The target was an arylesterase from a bioreactor metagenome, or possibly one domain of it. The site combined a helix with a neighbouring strand and several loops, and the binder was a 115-residue nanobody (VHH).

Target sequence: MSDDIRGVVDAMQLKNITLGGHSTGGGIAVRYMARHKEHGVSRLALFAAAAPSLIQRPYFPYGLSKQAVLDIIRGTYEDRPLMLQNFGNMIFHNYVTPGISDWIFTLGLEASSWATAAVANTWLDEEALFGDLETIQVPTLILHGLDDRVCLYPLALAQKKGIKNARLVPFESCGHFLFYDQSERFNKELMQFIEE

Starting binder: QVQLVESGGGLVQAGGSLRLSCAASGFDFRRQAMYWYRQAPGKEREWVAAILWDDDFAEYADSVKGRFTISRDNAKNTVYLQMNSLKPEDTAVYYCYVQLSGSYWGQGTQVTVSA

Backbone model:
């Protein structure tokens, strides 16, 4: 996926962009910065980013177990609605109405099981993100909810440790969907960073 | 069973120092980030500091940067908060915290800073 981003940057002749990524998209953005040597990008923004690892490893104790990822892969083919309902329960810190919850669930159902399984498989094997963080030279903003149950807050700490020119902004009482849970603060922090 | 036991609180004059300790048991302390939070009278609990599992990498709330230092001793399963240049607004109950499969809090230790 990071190579696809390079294709867009080249085709649209983008320069001095702020590259942003949420969750898995944050991991893709980190991979892009390392693989393409920050091409076209003057700032990086990470929101609840799935880096340096979404799974537990002997040297990194945070994330899903390998078995939990395998269960997601199996579940998306066997009972995708149930798998998506379980994931939805982790996204928000604040109460959402049944209408919003059902809407997000419906959006999830429109994605393919094949694509979901392919993304989940990358979580099992990708270790390059640990080193990728250390290659990032551009100013980086890290926004992360302290109560995030999908990408635990220690991931943001690891990002801050790895990226030399990073600013970490913790979002108290905030889950994985920080742009929903605290949209006003999220927008303010992001706009200030872009205008710096 | 996860247990976090804070100690070291007390009464101190503004400008003074205190060192808080949190003894941890019931989990693999050496593999976990550890946190300090505080709750002032009439306010919500707020994050103060965090330290990664692997050594001295730490982050702080803006209100305490430069005055507080979080540290850990993995041999003693203990996390510390060194609080210097204390101000009356630092008056709070201080909590040790760890995030595992769930949230685990200590009982808290009272810090009172007199003007």
């Amino acid at each position: 996926m990071s190579d696809d981003i390079r294709g867009v940057v080249d085709a649209m002749q983008l320069k001095n962009i702020t590259l942003g990524g949420h969750s898995t998209g944050g991991g893709i953005a980190v991979r892009y910065m390392a693989r393409h040597k920050e091409h076209g990008v003057s700032r990086l923004a990470l929101f609840a980013a799935a880096a340096p690892s979404l799974i537990q490893r002997p040297y990194f104790p945070y994330g899903l177990s390998k078995q939990a990822v395998l269960d997601i892969i199996r579940g998306t083919y066997e009972d995708r609605p149930l798998m998506l309902q379980n994931f939805g329960n982790m996204i928000f810190h604040n109460y959402v109405t049944p209408g919003i919850s059902d809407w997000i669930f419906t959006l999830g159902l429109e994605a393919s099981s094949w694509a979901t399984a392919a993304v989940a498989n990358t979580w099992l094997d990708e270790e390059a993100l640990f080193g990728d963080l250390e290659t990032i030279q551009v100013p980086t903003l890290i926004l992360h909810g302290l109560d995030d149950r999908v990408c635990l807050y220690p991931l943001a700490l690891a990002q801050k440790k790895g990226i030399k020119n990073a600013r970490l902004v913790p979002f108290e009482s905030c889950g994985h969907f920080l742009f929903y849970d605290q949209s006003e603060r999220f927008n303010k922090e992001l706009m200030q960073f872009i205008e710096e | 069973q996860v247990q976090l036991v804070e100690s070291g609180g007390g009464l101190v004059q503004a400008g003074g120092s205190l060192r808080l300790s949190c003894a941890a048991s019931g989990f693999d302390f050496r593999r976990q980030a550890m946190y300090w939070y505080r709750q002032a009278p009439g306010k919500e609990r707020e994050w103060v500091a965090a330290i990664l599992w692997d050594d001295d990498f730490a982050e702080y709330a803006d209100s305490v940067k430069g005055r507080f230092t979080i540290s850990r001793d993995n041999a003693k399963n203990t996390v510390y908060l060194q609080m210097n240049s204390l101000k009356p607004e630092d008056t709070a109950v201080y909590y040790c915290y760890v995030q595992l499969s769930g949230s685990y809090w200590g009982q808290g230790t009272q810090v009172t800073v007199s003007a």

All structures and binding outcomes described here were computed predictions, and none was measured experimentally. Residues were numbered sequentially along each chain, without an antibody numbering scheme.

In the starting model, the binder's CDR1 loop met target Pro61, Tyr62, Tyr153 and Pro154. CDR2 also reached target Pro61 and Tyr62 and lay along the helix at Leu157, Lys160 and Lys161, while the binder's framework Trp47 rested against target Leu146, Pro170 and Glu172. Each trial introduced mutations into the incumbent, the best binder so far, and was judged against it.

## Trial 1

Under p.Arg31Gln/p.Asp54Leu/p.Gln99Leu, interaction with the target was predicted to be strongly disfavoured. Binder Arg31 had rested on target Pro61, binder Asp54 had formed a salt bridge with target Lys161, and CDR3 Gln99 had made only glancing contacts. The variant could not be placed confidently. Leucine cannot form a salt bridge, which may have contributed, but no mutation could be blamed individually.

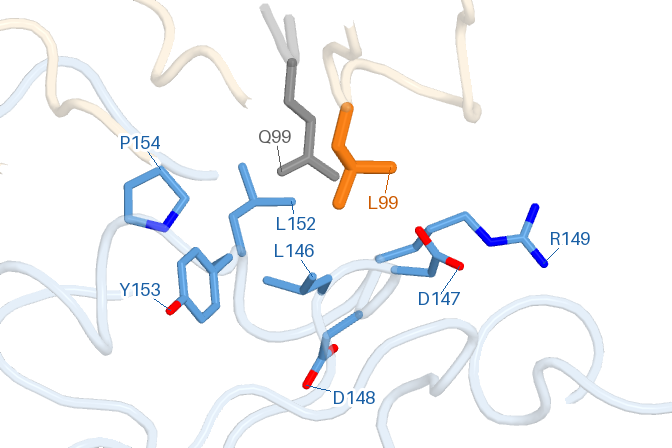
Binder p.Gln99Leu is shown with the old side chain in gray, the new in orange, and target residues including Leu146, Arg149 and Tyr153 in blue. The close-ups each come from a single predicted structure, whose polar contacts are dashed; the description keeps to bonds found in a majority of the models.

## Trial 2

The p.Tyr35Val variant was modelled as a far weaker binder than the incumbent. Binder Tyr35, in CDR1, had packed against target Tyr153, and this one substitution left no reliable binding pose. The short, branched valine presumably could not replace the reach and broad surface of an aromatic ring.

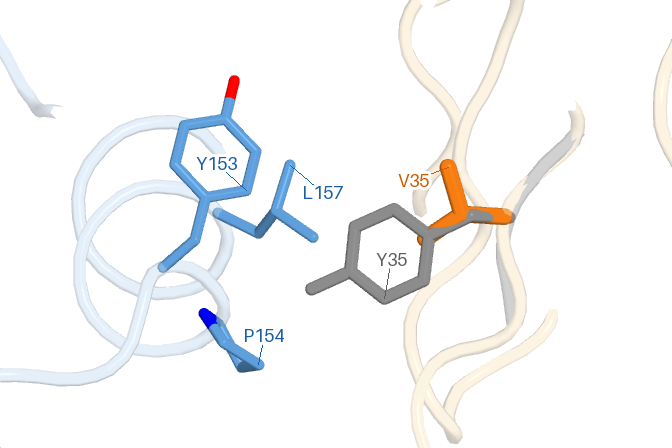
The p.Tyr35Val variant is laid onto the earlier pose beside target Tyr153, Pro154 and Leu157.

## Trial 3

The binder bearing p.Arg31Gly/p.Ala33Val/p.Asp54Gly/p.Phe57Tyr was predicted to stick far worse than the incumbent. All four positions had touched the target. Besides the contacts of binder Arg31 and Asp54, binder Ala33 had met target Tyr62 and Pro154, and binder Phe57 had lain against target Lys160 and Lys161. No dependable complex emerged. The glycines removed contacting side chains and may also have loosened their loops.

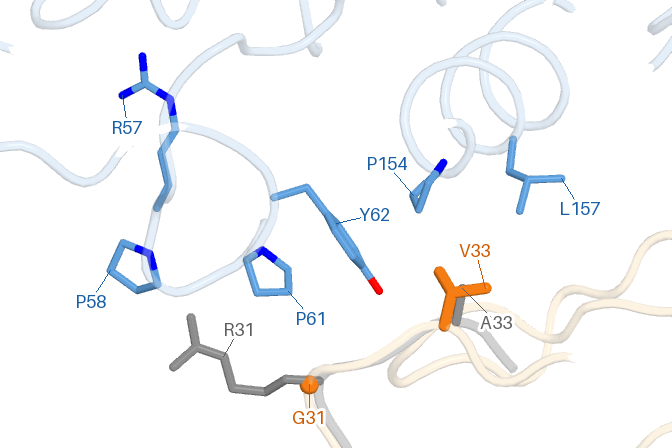
Binder p.Ala33Val and p.Arg31Gly appear with target Pro61, Tyr62, Pro154 and Leu157.

## Trial 4

Our model estimated that p.Arg30Ser/p.Trp53Ala/p.Ser103Lys greatly boosted binding, and this variant became the incumbent. In CDR3, Ser103 had lacked a stable partner, whereas Lys103 packed against target Asp147 and formed a salt bridge with it. In CDR2, bulky Trp53 had covered target Phe60, Pro61 and Tyr62, whereas Ala53 touched Tyr62 and made a backbone hydrogen bond to it. Binder Leu52 also gained contact with target Tyr62, while binder Gln32 and Ala33 lost their hydrogen bonds to it. Binder position 30 had no steady contact before or after. The new charge pair and a closer fit of CDR2 were plausible causes, but their contributions were not separated.

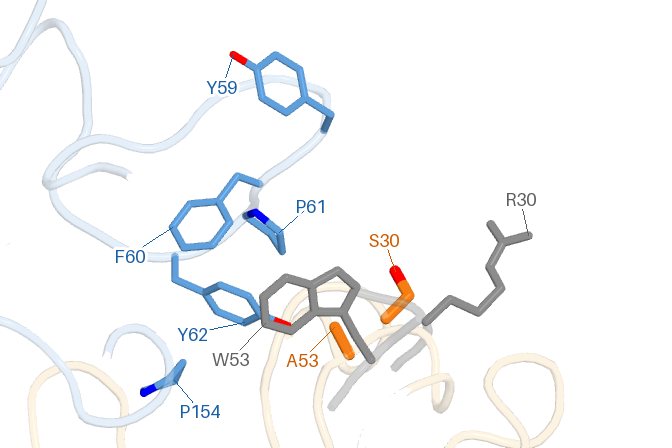
Binder p.Trp53Ala and p.Arg30Ser appear with target Phe60, Pro61 and Tyr62.

## Trial 5

With p.Ala33Val, predicted affinity decreased, and the mutation was not kept. Binder Ala33 had packed against target Pro154, and valine additionally reached Tyr62 and Leu157. However, binder Leu52 lost its own contact with target Pro154. In this background, the larger side chain may have crowded its neighbour more than it improved the fit.

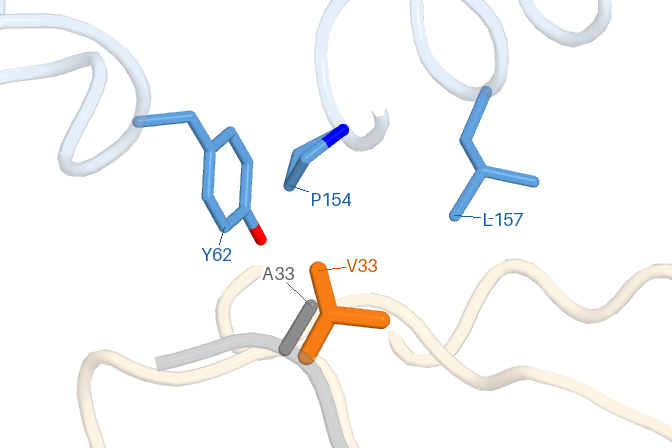
Binder p.Ala33Val is shown beside target Tyr62, Pro154 and Leu157.

## Trial 6

Under p.Asp55Gly, the modelled interaction was favoured, and the mutation was carried forward. Neither residue at this CDR2 position touched the target consistently, so contacts did not explain the gain. Glycine permits backbone angles that most residues resist and may have eased the turn of the loop.

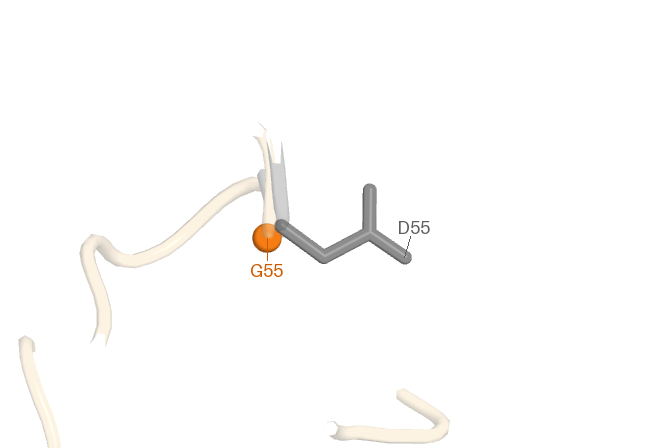
Binder p.Asp55Gly is shown, with no target residue near enough to draw.

## Trial 7

The p.Leu52Val/p.Glu59Met/p.Gln99Tyr variant was predicted to be a much weaker binder than the incumbent. Binder Leu52 had spanned target Tyr62, Pro154 and Leu157, and binder Glu59 had touched target Leu157 and paired with Lys160. Binder Gln99 had been peripheral. The variant's placement was uncertain, but shortening a central hydrophobic side chain and removing a complementary charge could each have been costly.

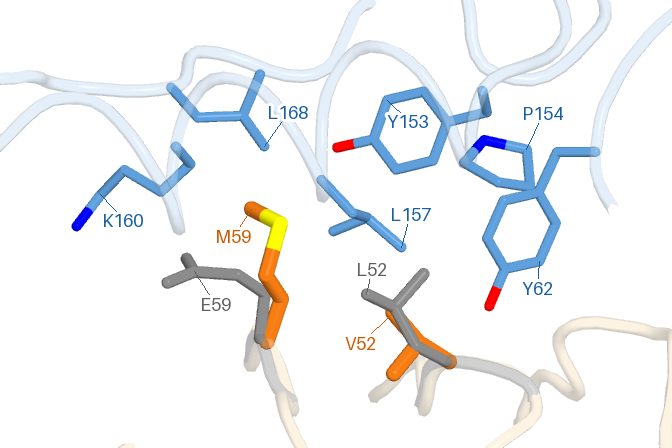
Binder p.Leu52Val and p.Glu59Met are laid onto the earlier pose near target Tyr62, Pro154, Leu157 and Lys160.

## Trial 8

The binder bearing p.Arg31Asn/p.Ala50Leu/p.Phe57Ile/p.Tyr97Asn was expected to hold the target far less well than the incumbent. Binder Ala50 and Phe57 had both contacted target Leu157. Binder Arg31 had met target Pro61, and binder Tyr97 had only brushed target Asp147. No convincing pose remained. Enlarging the alanine while removing the aromatic ring may have spoiled the fit along the helix.

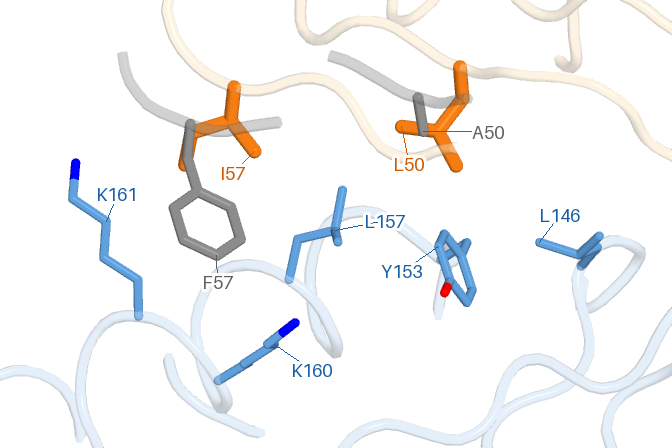
Binder p.Phe57Ile and p.Ala50Leu appear with target Tyr153, Leu157, Lys160 and Lys161.

## Trial 9

Our model estimated that p.Tyr35Trp/p.Phe57Leu/p.Tyr97Phe/p.Ser101Lys sharply diminished binding. The mutations altered two aromatic contacts with the target helix, binder Tyr35 and Phe57, and two marginal CDR3 positions. Tryptophan may have been too large, and binder Lys101 may have been repelled by target Arg149, which the serine had grazed. Without a trustworthy pose, neither idea could be checked.

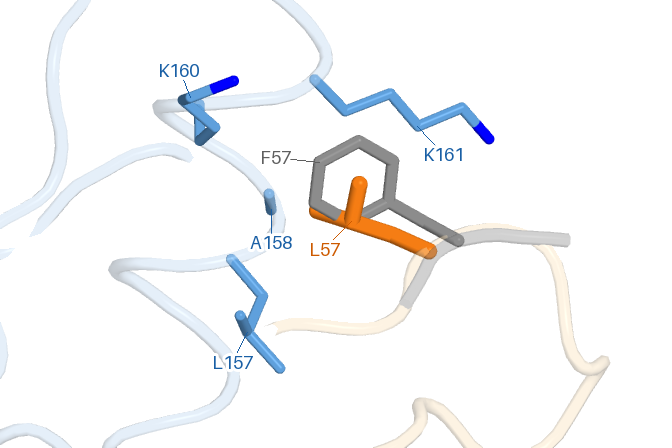
Binder p.Phe57Leu is shown with target Leu157, Ala158, Lys160 and Lys161.

## Trial 10

With p.Gly102Glu, predicted affinity stayed about the same, and the incumbent was retained. Neither residue at this CDR3 position held a lasting target contact. Binder Arg31 gained a hydrogen bond to the backbone of target Arg57, without evident benefit.

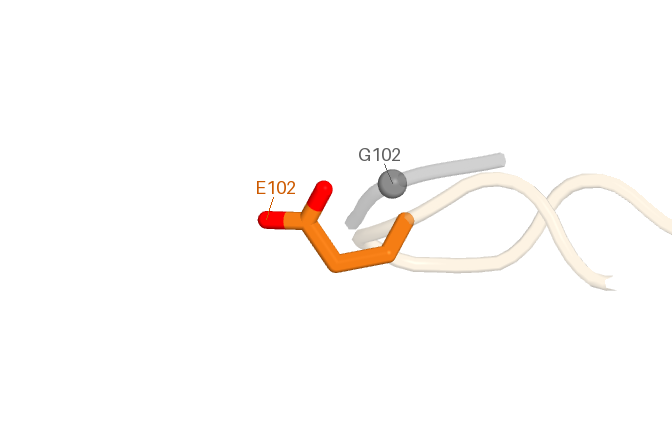
Binder p.Gly102Glu is shown, with no target residue within drawing range.

## Trial 11

Under p.Gln99Asp, the computed interaction was essentially unaffected, and the incumbent stood. Binder Gln99 had skimmed the target loop from Leu146 to Arg149, and the shorter aspartate found no steady partner. The hydrogen bond from binder Arg31 to the backbone of target Arg57 appeared again. Those light glutamine contacts seemed dispensable.

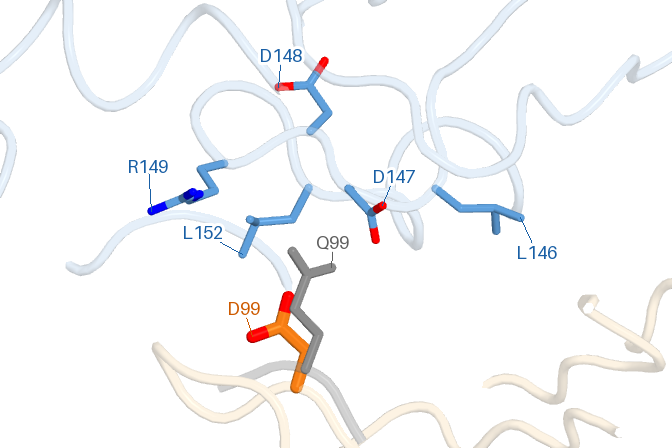
Binder p.Gln99Asp appears beside target Leu146, Asp147, Asp148 and Arg149.

## Trial 12

The p.Ala50Met/p.Asp56Tyr/p.Gln99Phe variant was computed to be a far weaker binder than the incumbent. Binder Ala50 had sat against target Leu157, and binder Asp56 by then formed a salt bridge with target Lys161. All three replacements added bulk, and the model could not settle on a complex. Crowding at the helix and loss of the acidic partner were both possible causes.

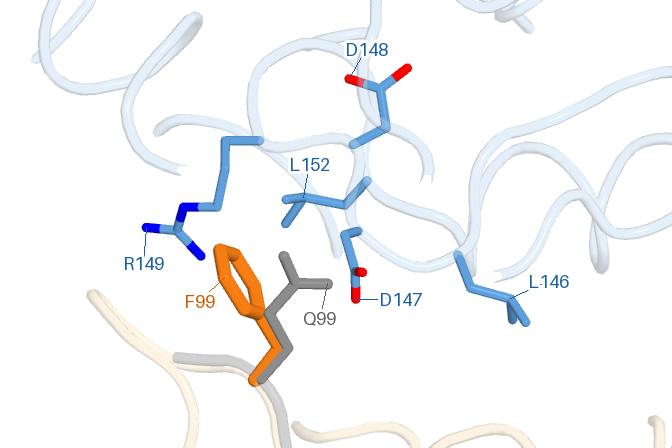
Binder p.Gln99Phe is laid onto the earlier pose near target Leu146, Asp147, Asp148 and Arg149.

## Trial 13

The binder bearing p.Arg31Lys/p.Phe57Leu/p.Ser101Tyr was predicted to adhere much worse than the incumbent. No reliable pose resulted, although lysine preserved the charge beside target Pro61 and leucine remained hydrophobic. The flat ring of binder Phe57 may have suited the aliphatic stems of target Lys160 and Lys161 better than leucine did, but the other mutations, including a bulky tyrosine near target Arg149, could also have been responsible.

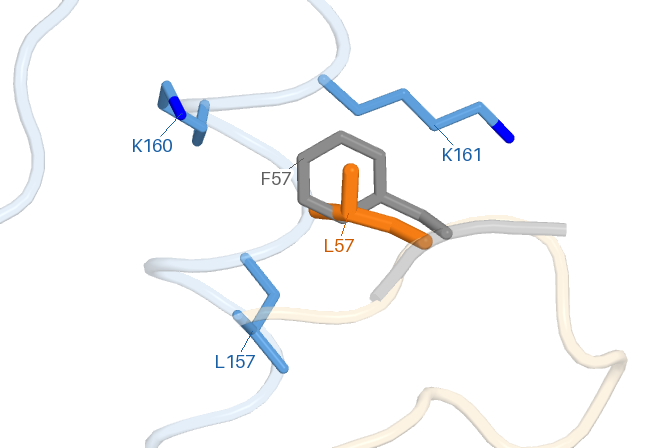
Binder p.Phe57Leu appears beside target Leu157, Lys160 and Lys161.

## Trial 14

Our model estimated that p.Ala33Val/p.Tyr97Asn/p.Gln99Asp/p.Ser101Gln improved binding, and all four mutations entered the incumbent. Binder Asp99 now formed a salt bridge with target Arg149, and binder Val33 contacted target Tyr62, Pro154 and Leu157. Binder Asn97 gave up the tyrosine's faint contact with target Asp147, while binder Gln101, like the serine, only grazed target Arg149.

Packing was lost between binder Leu52 and target Pro154, binder Phe57 and target Leu157, and binder Lys103 and target Asp147. The lysine kept its salt bridge but came close to the like-charged target Arg149. Alone, p.Ala33Val had been harmful and p.Gln99Asp neutral, so their effects apparently depended on context. The neighbouring CDR3 mutations may have let the aspartate reach the arginine.

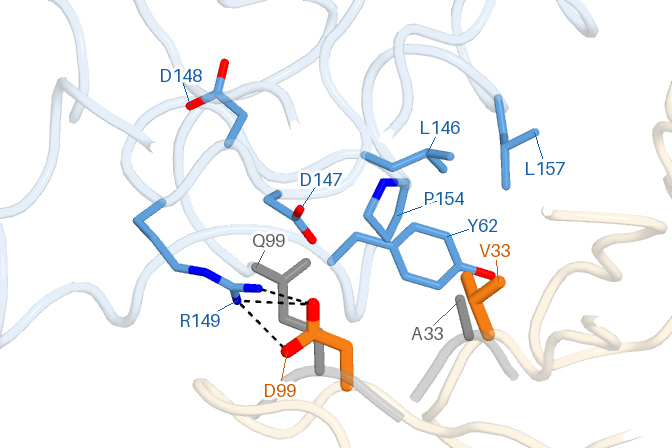
Binder p.Ala33Val and p.Gln99Asp appear with target Tyr62, Arg149, Pro154 and Leu157.

## Trial 15

With p.Arg31Glu/p.Val33Leu/p.Lys103Glu, expected affinity fell steeply. The variant could not be positioned with confidence. Reversing the charge of binder Lys103 removed the partner of target Asp147 and may have introduced repulsion. Binder Leu33 might also have overfilled the space among target Tyr62, Pro154 and Leu157, and binder Glu31 replaced the arginine that had rested on target Pro61.

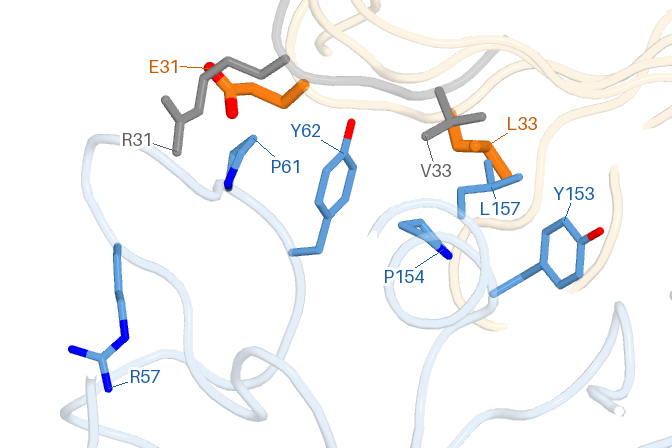
Binder p.Val33Leu and p.Arg31Glu are shown with target Pro61, Tyr62, Pro154 and Leu157.

## Trial 16

Under p.Tyr35Gln, the predicted interaction was heavily disfavoured. Binder Gln35 scarcely reached target Tyr153, against which the tyrosine had packed. Binder Trp47 gained contact with Tyr153 but lost its packing against target Glu172. Both CDR3 salt bridges disappeared, although binder Lys103 now packed against target Asp147 and hydrogen-bonded to the backbone of target Leu146. Together with trial 2, this suggested that the tyrosine ring helped hold the wider interface in register.

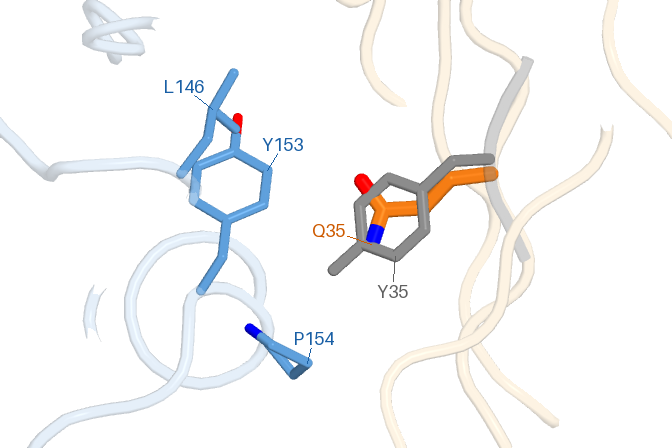
Binder p.Tyr35Gln appears with target Leu146, Tyr153 and Pro154.

## Trial 17

The p.Arg31Gln/p.Ala53Leu/p.Gly102Met variant was modelled as a much weaker binder than the incumbent. Binder Gln31 only brushed target Pro61 and Tyr62. Binder Leu53 packed against both but lacked the alanine's backbone hydrogen bond to Tyr62, and binder Leu52 lost contact with that tyrosine. Binder Met102, like the glycine, hardly touched target Arg149. New backbone-mediated hydrogen bonds from binder Gln101 to target Arg149 and from binder Lys103 to target Leu146 did not compensate. Consistent with trial 4, bulk at binder position 53 may have hindered the seating of CDR2.

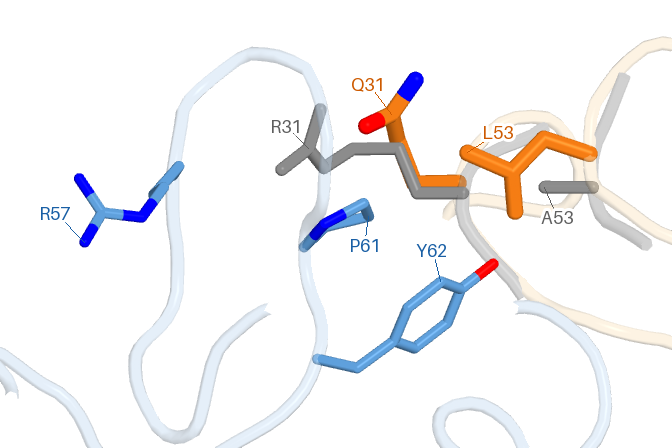
Binder p.Ala53Leu and p.Arg31Gln are shown with target Arg57, Pro61 and Tyr62.

## Best design and target preferences

The best design came from trial 14 and carried p.Arg30Ser/p.Ala33Val/p.Trp53Ala/p.Asp55Gly/p.Tyr97Asn/p.Gln99Asp/p.Ser101Gln/p.Ser103Lys. It was predicted to bind far better than the starting design, with a confidently modelled interface.

Final binder: QVQLVESGGGLVQAGGSLRLSCAASGFDFSRQVMYWYRQAPGKEREWVAAILADGDFAEYADSVKGRFTISRDNAKNTVYLQMNSLKPEDTAVYYCNVDLQGKYWGQGTQVTVSA

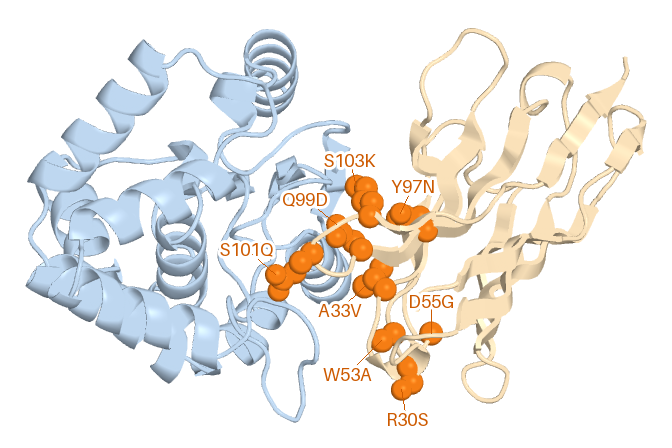
The final complex is shown with the target in pale blue, the binder in pale orange, and side chains that differ from the start as orange spheres.

The predictions favoured a closely fitted aromatic and aliphatic surface over target Tyr62, Tyr153, Pro154 and Leu157. Binder Tyr35 had the clearest support, since both single replacements fared far worse. The rest of this binder surface comprised small Ala50 and Ala53, aliphatic Leu52, aromatic Phe57, and alanine or valine at position 33, depending on context. Binder Arg31 and the never-mutated Trp47 packed at its edges, and Gly55 helped without contacting the target.

Around this core, the predictions favoured complementary charges: binder Asp56, Glu59, Asp99 and Lys103 opposite target Lys161, Lys160, Arg149 and Asp147, respectively. They disfavoured replacing binder Tyr35 and, on the less certain evidence of combined mutations, putting large side chains at binder positions 33, 50 or 53, replacing Arg31 or Phe57, and removing or reversing the paired charges.